The binder covered a largely helical surface of a HEPN AbiU2-like domain-containing protein from Paenibacillus, where aromatic and aliphatic side chains lay beside a cluster of polar groups. Every structure was computed, and every effect came from comparing predictions, not from measurement.

Target sequence: MSYNIDVFSRQMPVIRDFLYYYVSYKELHSLSSKAGTYQSFVDYTINAHYLQSLNYWCMVFGSDTSNPTHWKHIGLNNDDRNEIINKAKMNSTAWKEYWQKVTKFRNSYSAHRDLNYLEPVPHLDKAYDLALVYDEWIRDFISPDVLEDPLLIDLVAEYRVMTKEFIKKIENAL

Starting binder, a 69-residue minibinder: SEERNEMGFTAEEQRAMDEALENPTEETLRAVAEAAIARMESGDTSIDSLDFHIDLLFVFFAALIKLNE

The binder's third helix made most of the contacts, running from target Gln52, past Phe41 and Thr45, to Phe166 and Ala173. Its second helix and the intervening loop supplied the rest. Each round modified the incumbent, the best design so far, and was compared with it.

The first round combined p.Ala36Glu, p.Ile47Thr, p.Leu57Tyr and p.Phe61Tyr, and was predicted to be tolerated. Glu36 packed against target Phe41, Tyr57 added target Tyr44 to its neighbours, and Tyr61 hydrogen-bonded to target Thr45 but left Phe166. Thr47 kept none of the isoleucine's contacts. Gains and losses may have cancelled, and the starting design remained the incumbent.

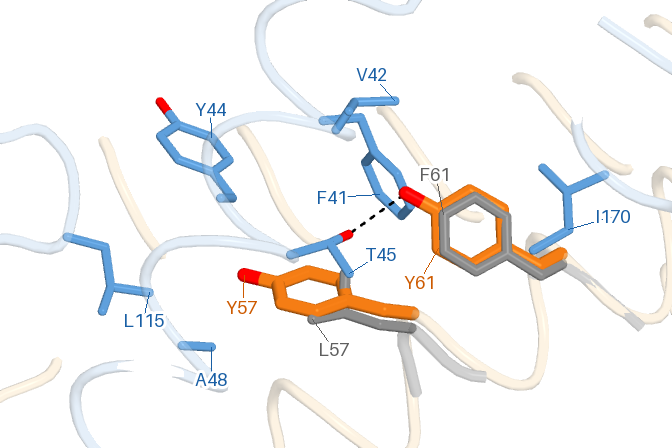
Substitutions p.Phe61Tyr and p.Leu57Tyr near target Phe41, Tyr44 and Thr45, with old side chains gray, new ones orange and target residues blue. These views use one predicted model apiece and draw its polar contacts as dashes; the text goes by what most predictions agree on, which may be fewer bonds.

In the second round, p.Phe60Met was predicted to impair binding and was discarded. Both side chains lay against target Tyr38 and Phe41 from the third helix, so the contacts alone did not explain the loss. A rigid ring may fit this aromatic pair better than a flexible chain.

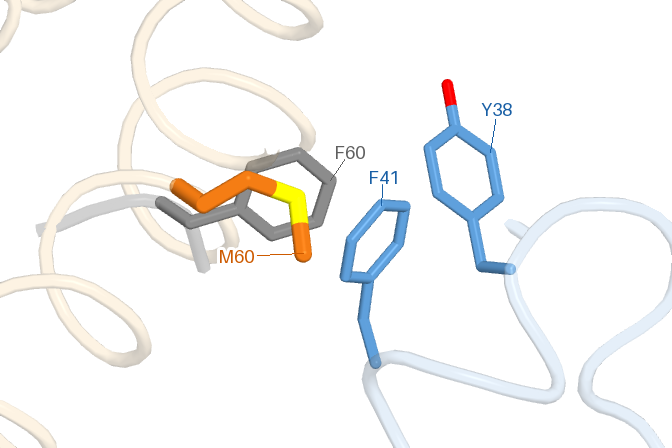
Substitution p.Phe60Met beside target Tyr38 and Phe41.

The third round's p.Phe58Gln left predicted binding essentially unchanged and was not retained. The phenylalanine had rested on target His49 and Phe166, whereas the glutamine found no stable partner. That packing apparently contributed little, although a new contact between binder Ile37 and target Phe41 may have compensated.

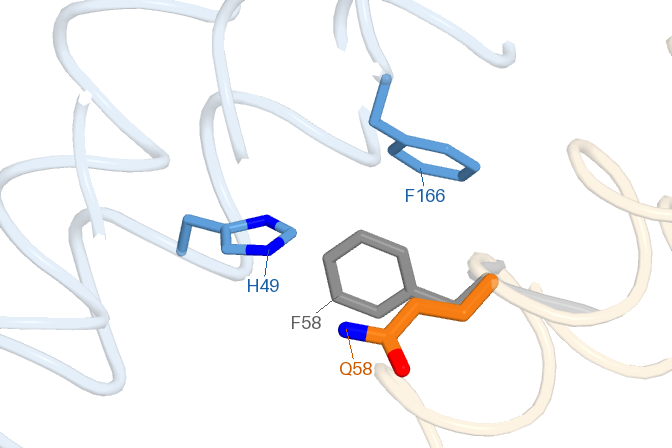
Substitution p.Phe58Gln with target His49 and Phe166.

Together, p.Ile47Asn, p.Phe58Leu, p.Phe60Glu and p.Ile65Arg were predicted to be severely damaging in the fourth round, and were rejected. The variant could not be placed reliably on the target, leaving its contacts unknown. Three hydrophobic interface residues had become polar or charged, plausibly at a cost in packing, but no single cause could be identified.

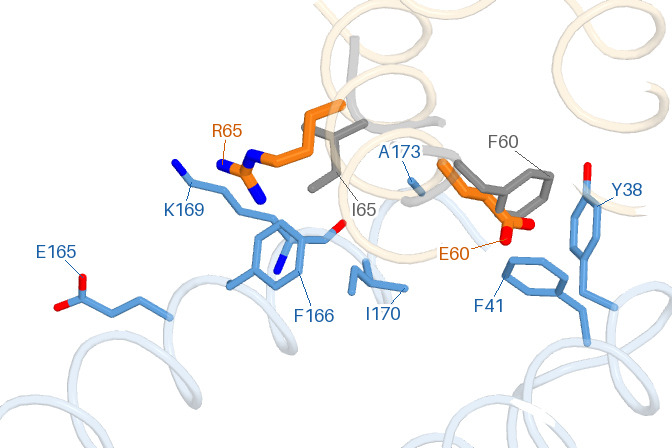
Substitutions p.Ile65Arg and p.Phe60Glu, laid onto the earlier design's pose, near target Tyr38, Phe41, Phe166 and Lys169.

The fifth round introduced p.Asp51Ser, p.Phe60Leu, p.Phe61Ala and p.Ile65Thr, which were predicted to impair binding greatly. Ser51 kept the hydrogen bond to target Gln52 but lost those to Tyr21 and Tyr56. Leu60 no longer reached target Tyr38, Ala61 gave up Phe41 and Thr45, and Thr65 disengaged. Smaller side chains seemed to have thinned the interface all along the third helix, and none was kept.

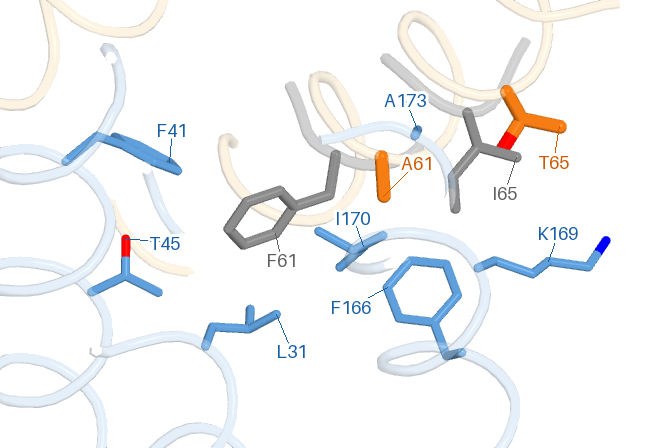
Substitutions p.Phe61Ala and p.Ile65Thr among target Phe41, Thr45, Phe166 and Ile170.

In the sixth round, p.Leu57Tyr alone was predicted to improve binding, and it entered the incumbent. The leucine had touched target Phe41 and Thr45, while the tyrosine spanned Leu28, Thr45, His49 and Phe166. Binder Glu41 also gained a hydrogen bond to target Tyr44, though binder Asp51 lost its bond to Tyr56. The longer reach probably helped in this setting; among the first round's other substitutions, the same tyrosine had sat differently.

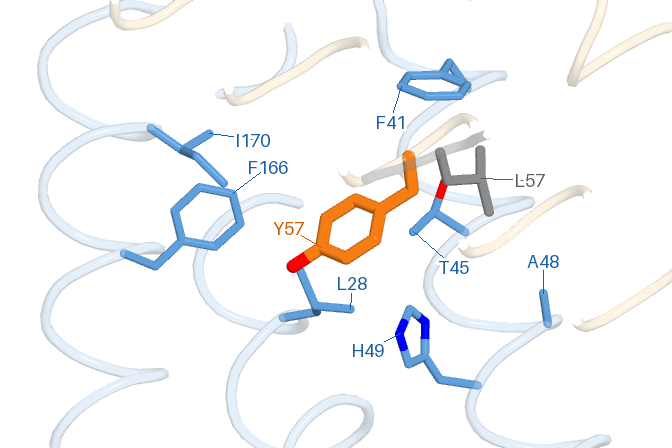
Substitution p.Leu57Tyr with target Leu28, Thr45, His49 and Phe166.

The seventh round placed p.Thr45Trp in the binder's loop, a change predicted to be advantageous and carried forward. The threonine had hydrogen-bonded to target Tyr109 and packed against it and Leu115. The tryptophan held Tyr109 through a backbone hydrogen bond and extended the packing to target His112 and Arg113. Its broad indole presumably covered surface that a threonine could not.

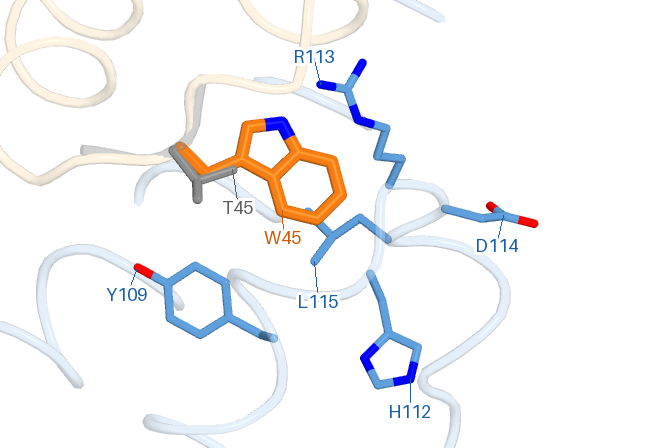
Substitution p.Thr45Trp against target Tyr109, His112, Arg113 and Leu115.

For the eighth round's p.Glu41Leu, p.Gly43Pro, p.Tyr57Trp and p.Leu64Met, the prediction was a large loss of binding, so the incumbent stood. Leu41 lost hold of target Tyr44, and Trp57 traded Leu28 and His49 for Phe41. Met64 kept the leucine's partners. Pro43, like the glycine, only grazed target Arg113, but the backbone hydrogen bonds from binder Trp45 and Ile47 disappeared, suggesting a disturbed loop.

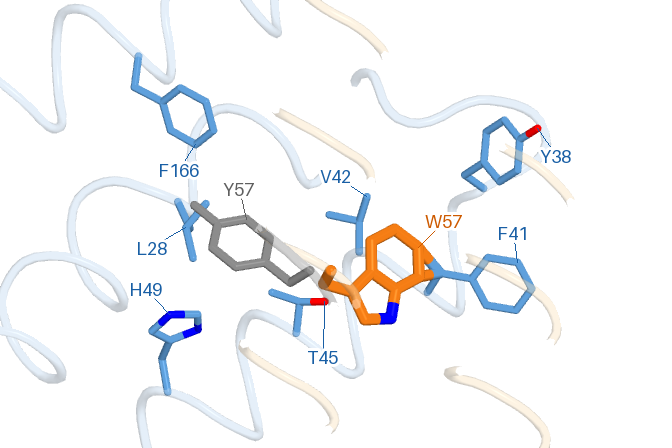
Substitution p.Tyr57Trp near target Leu28, Phe41, Thr45 and His49.

The ninth round, comprising p.Leu50Tyr, p.Phe60Met, p.Leu64Ala and p.Ile65Leu, was predicted to be highly damaging and was set aside. No trustworthy arrangement of the complex emerged. Binder Leu50 had fitted against target Ala48, Leu51 and Gln52, where a tyrosine might be crowded, and an alanine might fall short of Leu64's partners, target Ala173 and Leu174. Only p.Phe60Met had been examined alone, with an unfavorable prediction.

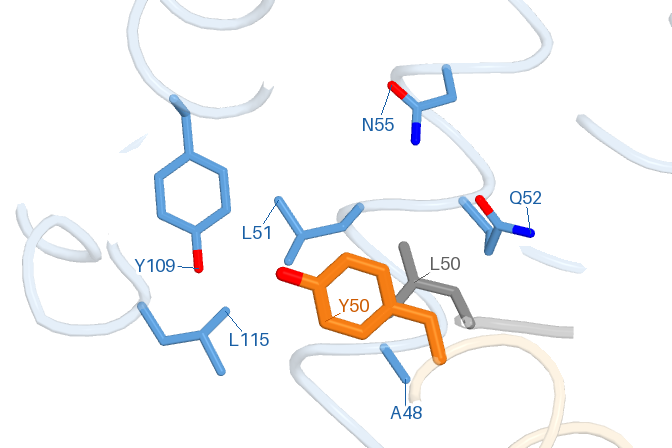
Substitution p.Leu50Tyr near target Ala48, Leu51 and Gln52.

In the tenth round, p.Ala33Tyr, p.Ile37Trp, p.Tyr57Met and p.Leu64Val were jointly predicted to impair binding severely, and were dropped. Despite their bulk, Tyr33 lost target Tyr38 and Trp37 lost Tyr44. Met57 left target Leu28 and His49, and Val64 scarcely reached Ala173 and Leu174. Binder Glu41 also parted from target Tyr44, so the larger rings may have displaced the second helix.

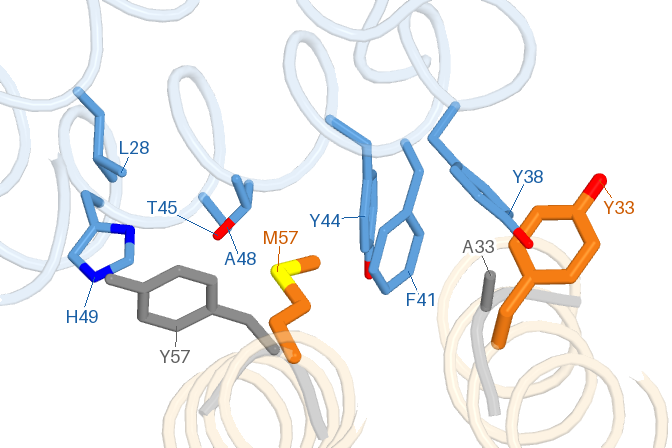
Substitutions p.Tyr57Met and p.Ala33Tyr with target Leu28, Tyr38, Phe41 and His49.

The eleventh round made the single substitution p.Glu41Ser, which was predicted to be damaging and was not adopted. From the second helix, the glutamate had both packed against target Tyr44 and hydrogen-bonded to it, whereas the serine merely brushed it. With the eighth round's leucine also failing to engage, the position appeared to need both length and a polar tip.

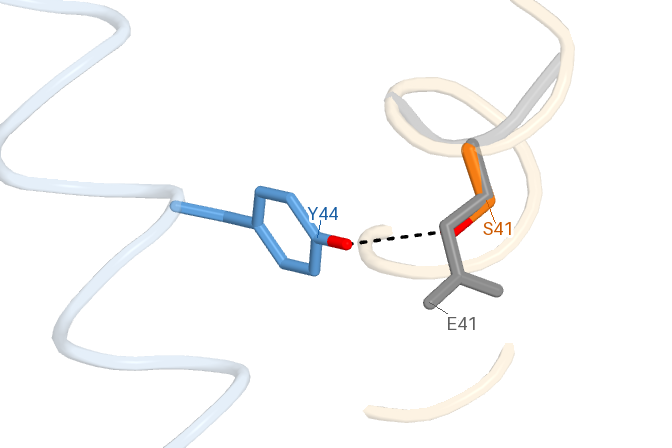
Substitution p.Glu41Ser beside target Tyr44.

Predicted binding was about the same after p.Ala62Lys in the twelfth round, and the alanine stayed. It had made no lasting contact from the third helix, while the lysine lay against target Phe166. A flexible chain at the edge of the interface perhaps buried too little surface to matter.

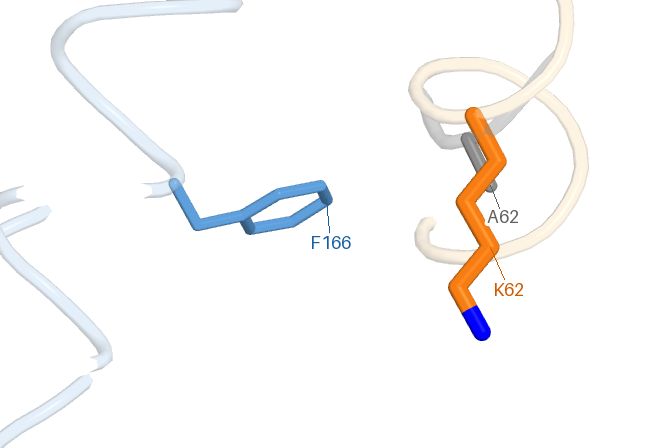
Substitution p.Ala62Lys beside target Phe166.

The thirteenth round brought together p.Ile47Pro, p.Tyr57Ala, p.Phe58Tyr and p.Ile65Asp, which were predicted to improve binding and all passed into the incumbent. Pro47, near the start of the third helix where proline is readily accommodated, preserved the backbone hydrogen bond to target Gln52. Tyr58 added a hydrogen bond to target His49, and Asp65 replaced hydrophobic packing with a salt bridge to Lys169. Ala57 touched only target Phe41 and Thr45, but binder Phe61 now reached Leu28 and Thr45, perhaps using space the tyrosine had vacated. The gain could not be assigned to any one substitution.

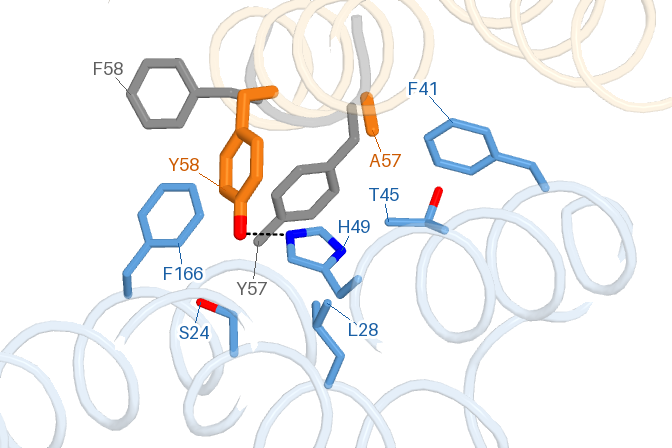
Substitutions p.Tyr57Ala and p.Phe58Tyr among target Leu28, Thr45, His49 and Phe166.

Reversing one of these with p.Tyr58Phe, in the fourteenth round, was predicted to be tolerated, and Tyr58 was retained. The hydrogen bond to target His49 vanished, as did the packing on His49 and Phe166. As in the third round, contacts from this position seemed dispensable.

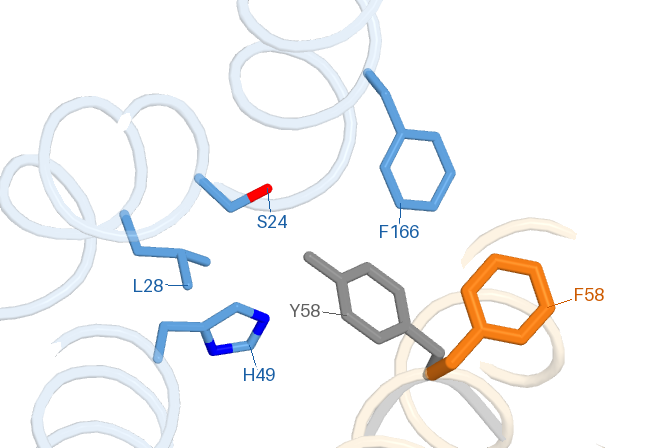
Substitution p.Tyr58Phe near target His49 and Phe166.

In the fifteenth round, p.Asp65Glu was predicted to be neutral, leaving the incumbent unchanged. The longer side chain gave up the salt bridge to target Lys169 and lay against Phe166 and Ile170. Either this packing offset the loss, or the ion pair had been worth little.

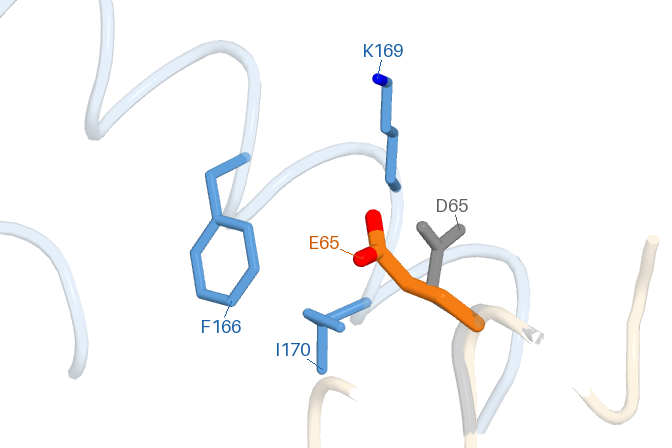
Substitution p.Asp65Glu with target Phe166, Lys169 and Ile170.

The sixteenth round combined p.Asp44Tyr, p.Ala57Leu, p.Phe61Met and p.Asn68Phe, and was rejected with a large predicted impairment of binding. Tyr44 in the binder's loop only skimmed target Arg113, and Leu57 and Phe68 found no new partners. Met61 kept target Phe166 and Ile170 but lost Leu28, Leu31, Phe41 and Thr45, while the hydrogen bonds from binder Trp45 and Tyr58 broke. Removing the ring at position 61 was a plausible cause, though it was not isolated.

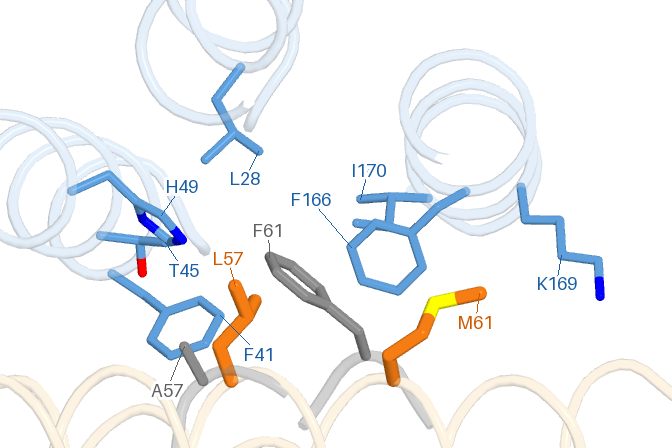
Substitutions p.Phe61Met and p.Ala57Leu among target Leu28, Phe41, Thr45 and Phe166.

The best design was therefore the thirteenth round's, which differed from the start by p.Thr45Trp, p.Ile47Pro, p.Leu57Ala, p.Phe58Tyr and p.Ile65Asp. It was predicted to bind far better than the starting design, with a confidently modelled interface.

Final binder: SEERNEMGFTAEEQRAMDEALENPTEETLRAVAEAAIARMESGDWSPDSLDFHIDLAYVFFAALDKLNE

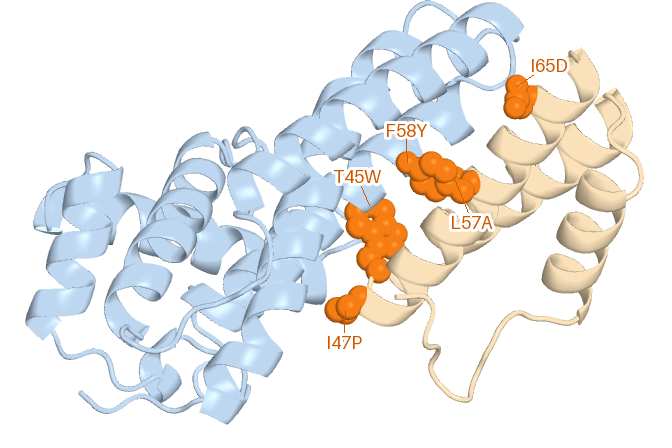
The final complex, with the target pale blue, the binder pale orange and side chains differing from the start as orange spheres.

Overall, the predictions favored a hydrophobic third helix supported by contacts from the loop and second helix. Single substitutions gave the clearest evidence: a large aromatic at binder position 45 against target Tyr109 and Arg113, phenylalanine at 60 against Tyr38 and Phe41, and a long polar residue at 41 for Tyr44. Combined substitutions suggested keeping an aromatic at binder position 61 between target Phe41 and Ile170, leucines at 50 and 64, and Asp51 for its hydrogen bonds to target Tyr21 and Gln52. Binder Ile54, never varied, packed beside target Ala48 and His49.

Binder position 57 depended on its neighbours, with tyrosine and alanine each appearing in an improved design, while positions 58, 62 and 65 allowed some variety. The predictions argued against shortening binder Glu41 or removing the ring of Phe60 and, less directly, against losing the ring at 61, placing proline at 43, or adding bulk at 33 and 37.